# Side-chain replacements in a minibinder against the copper chaperone CopZ

The target is the copper chaperone CopZ from Maribacter.

Target sequence: MGIKLFISFFFLSALSFSDISAQESTSKIVMQTPNNITHATIAIDGMACQEGCANKIGANLKEAKGVLSADISFENKNGIIVFDPTVIGLEEIEHIITNTKFNNYVYTIKSIQINKE

Starting binder sequence: NNYPPYSEEFMEAVLRFLEGLERYLRALAGPPNESVEMRMMILRMLYERLRRGEMSLEEFMEEVAKVLRDYPRIAAGFLRRVLEEYRRLEAQ

Modelled complex:
Amino acid sequence: MGIKLFISFFFLSALSFSDISAQESTSKIVMQTPNNITHATIAIDGMACQEGCANKIGANLKEAKGVLSADISFENKNGIIVFDPTVIGLEEIEHIITNTKFNNYVYTIKSIQINKE
Amino acid sequence: NNYPPYSEEFMEAVLRFLEGLERYLRALAGPPNESVEMRMMILRMLYERLRRGEMSLEEFMEEVAKVLRDYPRIAAGFLRRVLEEYRRLEAQ
């Protein structure tokens, strides 16, 4: 009896896209909690400035579903991306970075470091 | 070879997902790690069997889940993306 209720609540989270009611917010908040969050530090070559290159990359990352934050630094030649690995994978994050359009710059990824948390 | 070949577009997507998974597992482990390398060797073998039509998508997903049983969140994300891509292309 209790197991059936857990399965039912889990499947209801798939319908939360269209229904963000206050009555279900506690369950949805728990399902969206930080235990699914990954912090990645990605070294990025090819950026020429903060205002054009780095900020454009960051903006594109923030638009992607599953990316919670993206802090791209020209000075540090890296990005710190916080994302949900059950929603978005590194392949898409990397694709966004390397395919960001700003002038004729070419962005490449030198390394990736992930913090276990 | 009992299974129809999967489309080139689908197999390219699965390969991209697999390459992202590889980079994730290596970054998570930090220094070189024999367990990660062994898992990736097996996953590449499974990918090739899927590409050649030597196993079904269902079998592929089951075997991937076994290889990645110690990484259940990462496995779930990978398998969900594979299944979503298959369904997206089938609807065309």

All structures and binding effects described here are predicted by computation, and none has been measured.

Round 1. The binder receives A27K in helix 1 and R73D in helix 4, and comes out behind the starting design in the prediction. Originally, A27 rests against the target's I112 and I114, and R73 against its N36. The variant cannot be placed reliably on the target. Burying a charged lysine against two isoleucines may be costly, but the charge reversal at position 73 could also contribute. The starting sequence remains the working design.

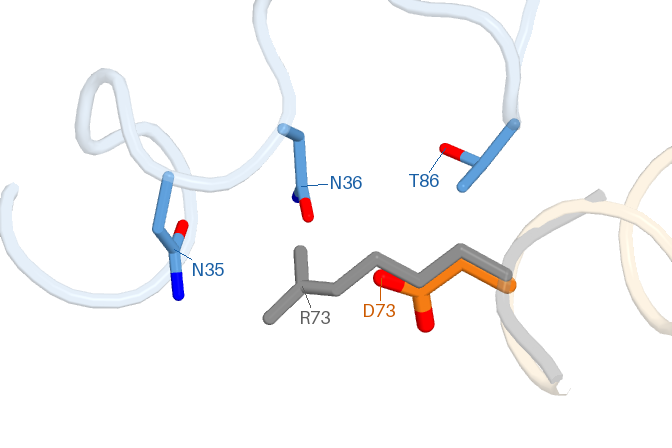
R73D near the target's N35, N36 and T86, with the variant laid onto the earlier pose, the old side chain in gray, the new one in orange and target residues in blue. Here and below, any dashes link polar atoms that lie close in one sampled model; the text goes by what most predictions agree on, which may be fewer bonds.

Round 2. With R23K and A27V, both in helix 1, predicted binding is weaker. The binder's R23 forms a salt bridge with the target's E94, and the variant has no dependable binding mode. Lysine keeps the charge but has less reach, while branched valine may crowd the target's I112 and I114. Either could be responsible, and neither is kept.

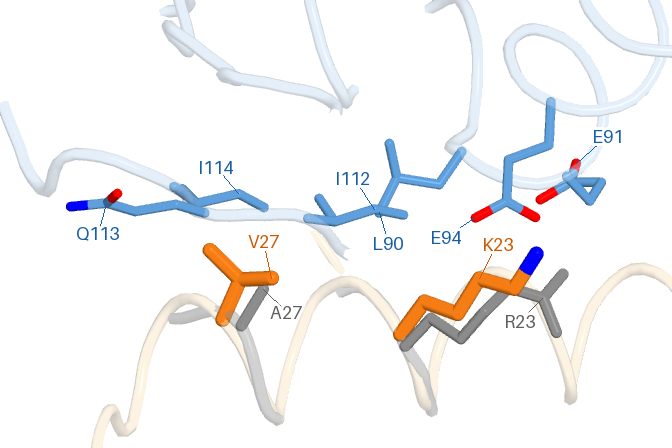
A27V and R23K, superposed on the earlier pose, with the target's E94, I112 and I114.

Round 3. R81Y, in helix 4, leaves the binder behind in the prediction. The arginine forms a salt bridge with the target's E91, which a neutral tyrosine cannot reproduce. Losing this charge pair plausibly explains why no well-defined complex emerges. R81 stays.

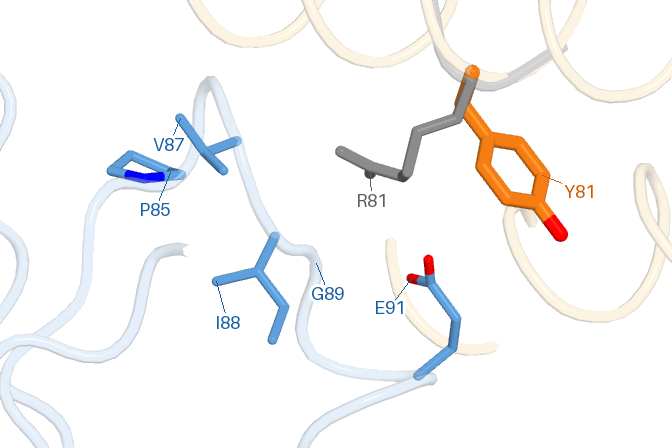
R81Y in the earlier design's pose, beside the target's P85, V87 and E91.

Round 4. The helix 1 replacement F17M leaves predicted binding essentially unchanged. Phenylalanine lies against the target's E91, whereas methionine only grazes it. The binder also moves, so that its R23 no longer leans on the target's E94 and its Y24 loses contact with the target's L90 and I114. These losses do not explain the level result, although it suggests that phenylalanine is dispensable here. The replacement is not adopted.

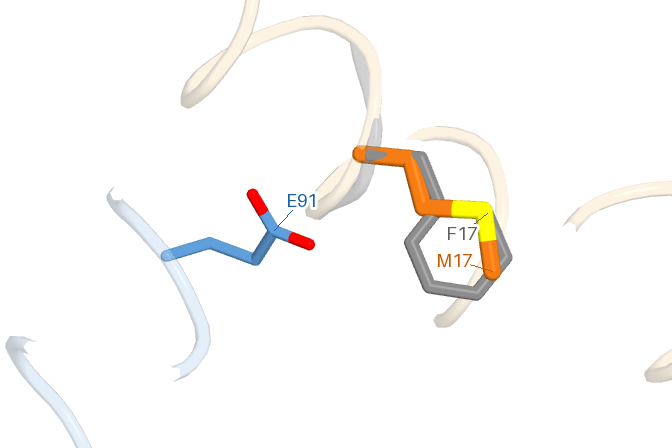
F17M and the target's E91, with the old binder laid onto the new pose.

Round 5. Predicted binding is stronger with L28S, in helix 1. Leucine presses against I114 and K116 on a strand of the target, and the smaller serine makes only glancing contact with them. Reduced contact does not itself account for a gain. One possibility is that a small polar side chain fits more easily beside the charged lysine. L28S enters the working design.

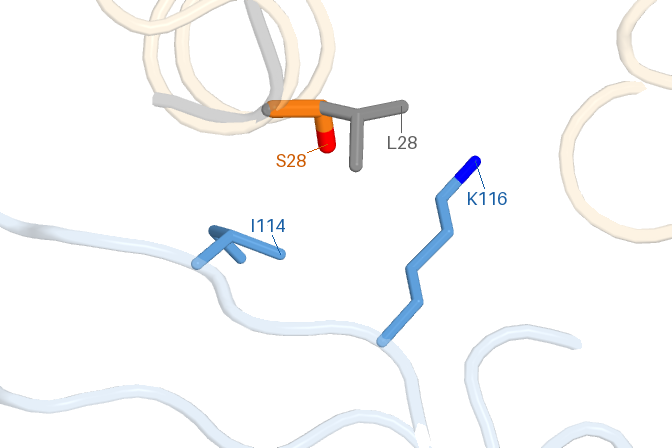
L28S next to the target's I114 and K116.

Round 6. A27Y, in helix 1, gives weaker predicted binding than the working design. Like alanine, tyrosine contacts the target's I112 and I114, but the binder repositions and its Y24 loses contact with the target's L90. The large ring probably prevents the helix from sitting as it did, disturbing the fit one turn away. Alanine is retained.

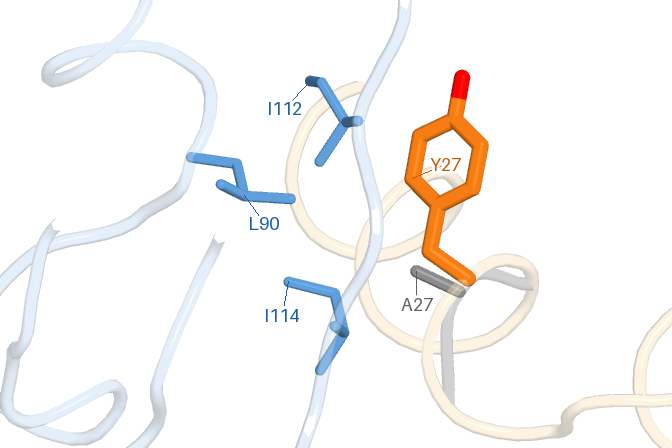
A27Y with the target's L90, I112 and I114, the old binder superposed on the new pose.

Round 7. The variant carrying R81K, in helix 4, comes out far behind in the prediction. Arginine pairs with the target's E91, and with lysine the binder finds no reliable position. Positive charge alone therefore seems insufficient. The site may need the greater reach of arginine and its flat guanidinium group, which can donate several hydrogen bonds at once. The working design is unchanged.

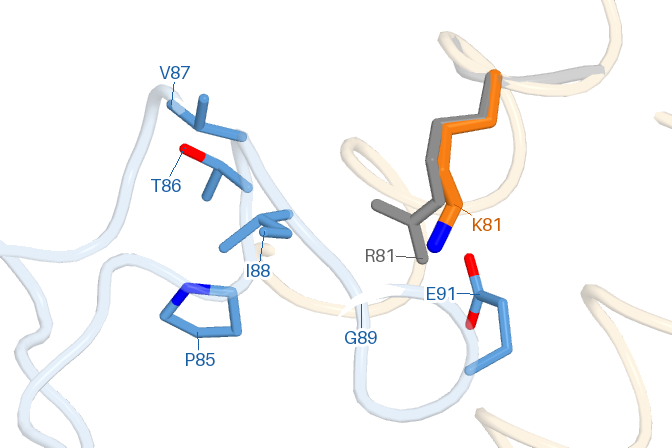
R81K, overlaid on the earlier pose, near the target's loop from P85 to G89 and its E91.

Round 8. Two helix 4 replacements, R73V and A76E, together come out ahead in the prediction. In the working design, R73 hydrogen-bonds to the backbone of the target's N35 and touches its N36 and T86. Valine gives up the hydrogen bond and sits against N36 and P85. Meanwhile, the binder's E76 reaches the target's T86, where alanine had no persistent contact. A compact nonpolar group and a longer neighbor may cover these target loops better than one flexible arginine, though their contributions cannot be separated. Both are carried forward.

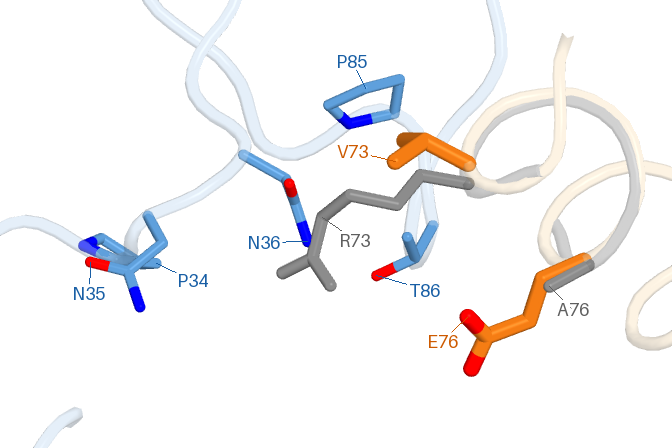
R73V and A76E alongside the target's N35, N36, P85 and T86.

Round 9. Combining I74L, R80A and R81A in helix 4 makes predicted binding much weaker. Beforehand, I74 contacts the target's P85, R80 hydrogen-bonds to the backbone of its T86, and R81 pairs with its E91. Alanine side chains can make neither polar interaction, and no trustworthy complex is obtained. The loss of R81 may be enough, given rounds 3 and 7, but the other replacements could add to it. All three are dropped.

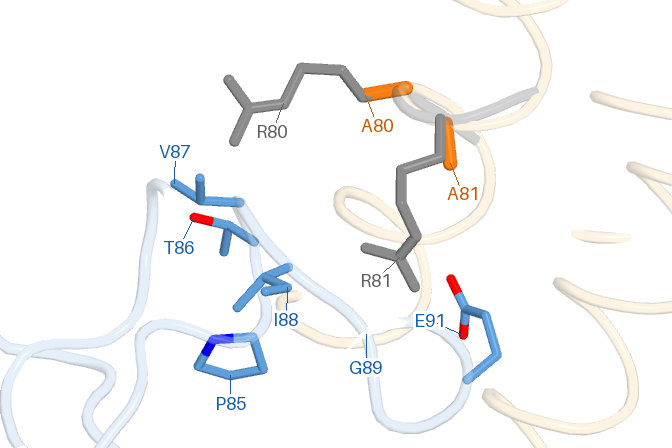
R81A and R80A, placed on the earlier pose, with the target's T86, V87 and E91.

Round 10. With F17H in helix 1, the binder comes out ahead in the prediction. Histidine preserves the contact that phenylalanine made with the target's E91 and adds a hydrogen bond to it. The binder settles differently, and its R81 gains a hydrogen bond to the backbone of the target's P85. A ring that can donate a hydrogen bond appears to suit the carboxylate better than either nonpolar phenylalanine or methionine. H17 joins the working design.

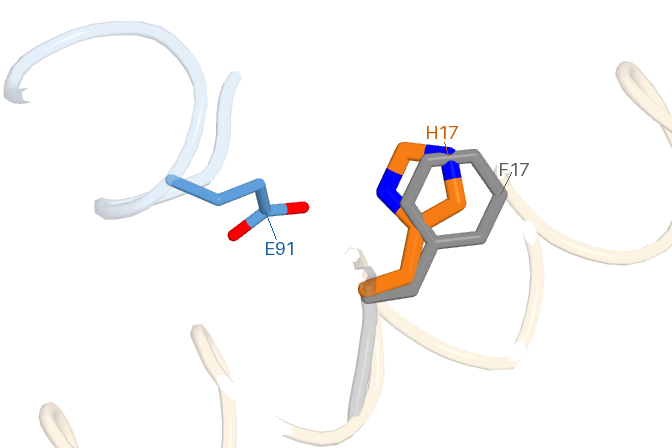
F17H beside the target's E91, with the old binder overlaid on the new pose.

Round 11. S35E in helix 2, together with I74V and E84K in helix 4, strengthens predicted binding. Binder positions 35 and 84 have no lasting contact with the target before or after, and valine at 74 loses the faint contact that isoleucine made with the target's P85. The binder's placement changes, but these contacts do not explain the gain. The effect may be indirect, through helix packing or surface charge, and cannot be assigned to one replacement. All three are kept.

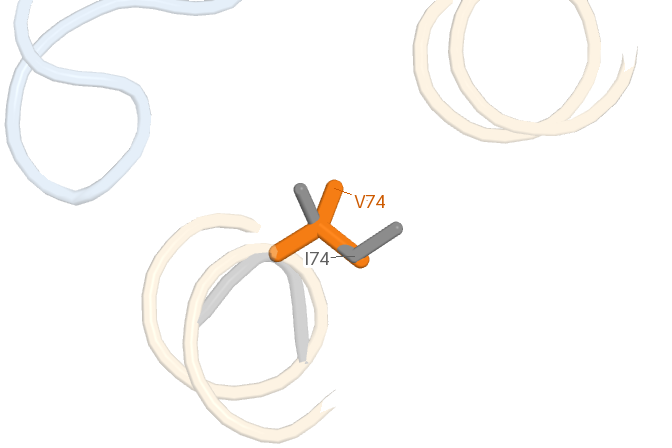
I74V, with the old binder laid onto the new pose and no target residue close enough to be drawn.

Round 12. Predicted binding is far weaker after H17L, R23E and S28E, all in helix 1. Leucine cannot make the hydrogen bond from H17 to the target's E91, and glutamate at 23 would put a like charge opposite the target's E94, in place of a salt bridge. S28, which touches the target's I114, becomes larger and charged. Any of these could underlie the lack of a credible binding mode, and the set is discarded.

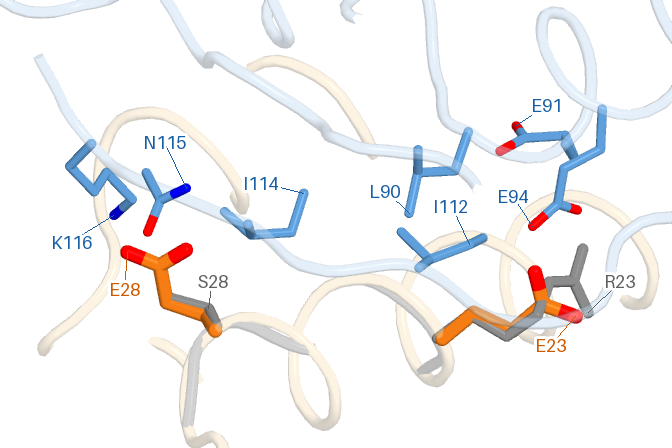
R23E and S28E in the earlier design's pose, near the target's E94, I114 and K116.

Round 13. R81G puts the binder well behind the working design in the prediction. This helix 4 arginine now links the target's E91 with the backbone of its P85. Glycine has no side chain to make either link and may also loosen the helix. The variant's placement is uncertain, and R81 is retained.

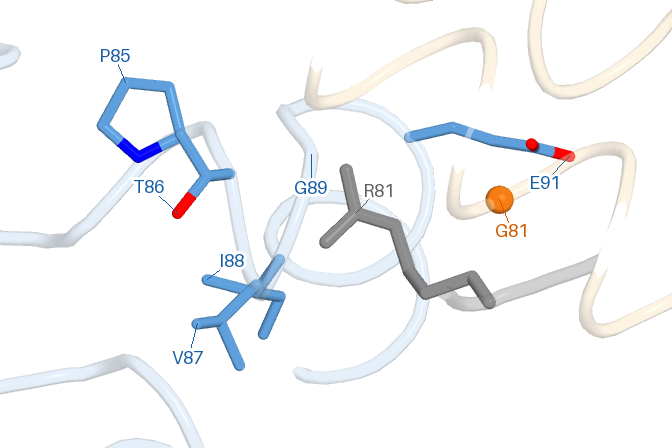
R81G with the target's E91 and its loop from P85 to G89.

Round 14. The replacements L21A in helix 1 and E76Y and R81Y in helix 4 yield much weaker predicted binding. L21 only brushes the target's E91, E76 rests on its T86, and R81 holds both E91 and the P85 backbone. No convincing complex forms in the model. R81Y was already unfavorable alone in round 3, so this result says little about positions 21 and 76. None is carried forward.

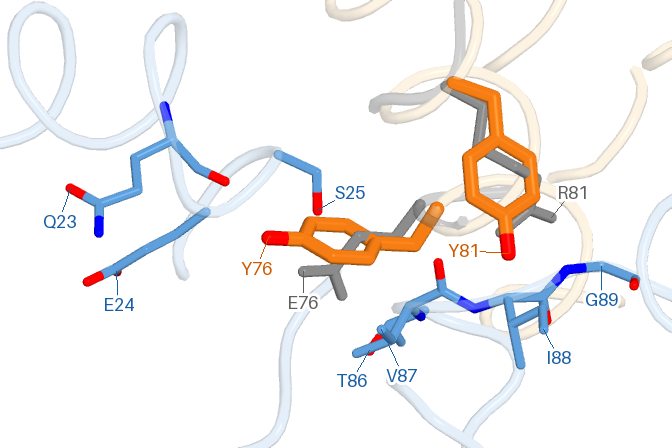
E76Y and R81Y, superposed on the earlier pose, with target residues including Q23, E24, T86 and V87.

Round 15. With G20A and S28A in helix 1 and R81D in helix 4, the variant comes out far behind in the prediction. G20 lightly contacts the target's L90 and E91, and S28 meets its I114. Aspartate at 81 cannot reproduce the arginine's bonds and would likely repel E91. That may explain the absence of a settled binding position, leaving the effect of the two alanines unknown. The working design stands.

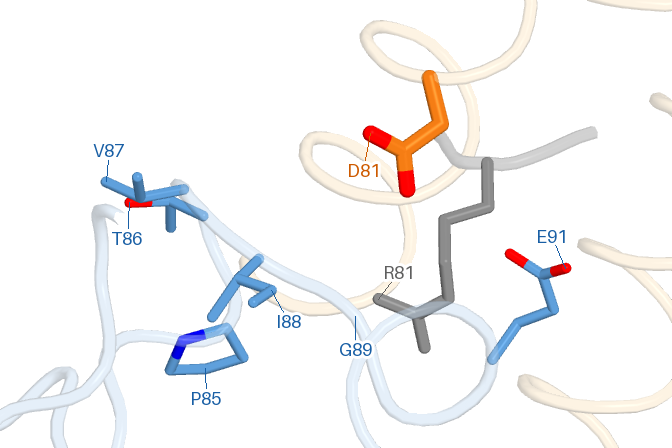
R81D near the target's P85, V87 and E91.

Round 16. Pairing A27S in helix 1 with R81K in helix 4 greatly weakens predicted binding. Serine would bring a hydroxyl to the nonpolar surface of the target's I112 and I114, and lysine again replaces the arginine that bridges its E91 and P85. The complex is poorly defined, as with R81K alone in round 7, so the serine need not be the cause. Neither is kept.

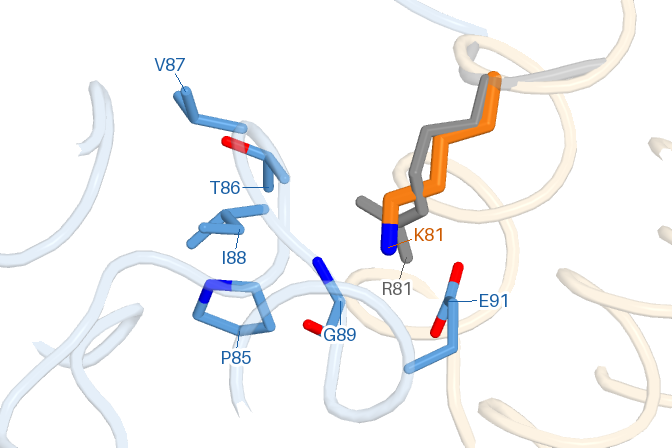
R81K laid onto the earlier pose, with the target's P85, T86 and E91.

Round 17. For G20E in helix 1 and R80S in helix 4, predicted binding is much weaker. G20 makes slight contact with the target's L90 and E91, while R80 by now only skims its T86. The variant cannot be positioned with any certainty. Glutamate at 20 may lack room and would bring negative charge close to E91, although R80 could matter more than its contact suggests. Both replacements are set aside.

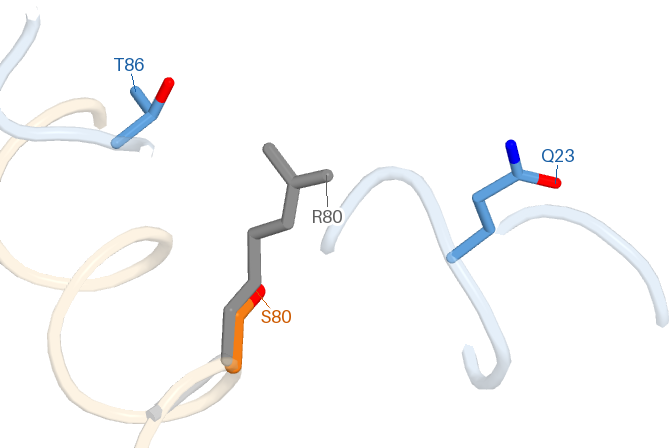
R80S, overlaid on the earlier pose, near the target's Q23 and T86.

Round 18. R81F, in helix 4, leaves the binder far behind in the prediction. Phenylalanine supplies bulk but can form neither the salt bridge to the target's E91 nor the hydrogen bond to its P85 backbone. No reliable complex results, which suggests that filling the space cannot substitute for these polar bonds. Arginine stays.

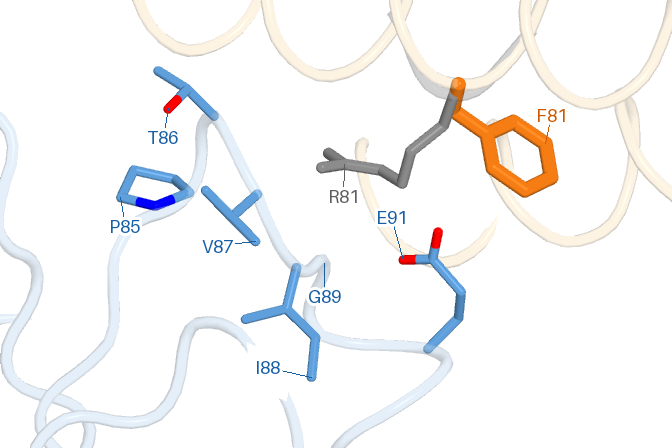
R81F in the earlier design's pose, beside the target's P85, V87 and E91.

The best design overall is the working design from round 11, which carries F17H, L28S, S35E, R73V, I74V, A76E and E84K. It comes out far ahead of the starting design in the prediction, and its interface is modelled with confidence.

Final binder sequence: NNYPPYSEEFMEAVLRHLEGLERYLRASAGPPNEEVEMRMMILRMLYERLRRGEMSLEEFMEEVAKVLRDYPVVAEGFLRRVLKEYRRLEAQ

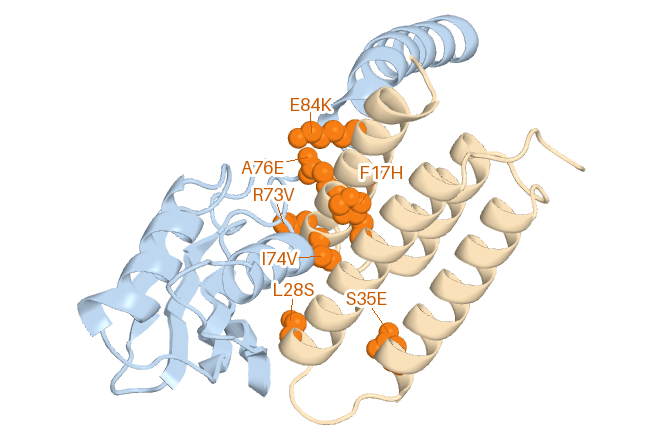
The whole final complex, with the target in pale blue, the binder in pale orange and the side chains that differ from the start as orange spheres.

The predictions favor a binder that meets the target's acidic E91 and E94 with positive charges and hydrogen-bond donors. The clearest preference is for arginine at binder position 81, where it engages both E91 and the P85 backbone. Every variant lacking it fares worse, even with lysine. Histidine at 17 adds a hydrogen bond to E91, and the binder's R16 also rests against that glutamate. The binder's R23 pairs with E94, although it is never replaced alone.

On the target's nonpolar patch, the models favor one aromatic residue with small neighbors. The binder's Y24, never varied here, hydrogen-bonds to the target's T38 and lies against its F83, L90 and I114. Alanine at 27 suits I112 and I114 better than tyrosine, and serine at 28 is preferred to leucine. At the target's loops, the binder's V73 and E76 are favored as a pair, contacting N36 and T86 respectively.

The predictions argue against replacing R81 or adding a bulky ring at 27. More tentatively, because the evidence comes from combined replacements, they also disfavor acidic side chains at binder positions 20 and 23, close to the target's glutamates.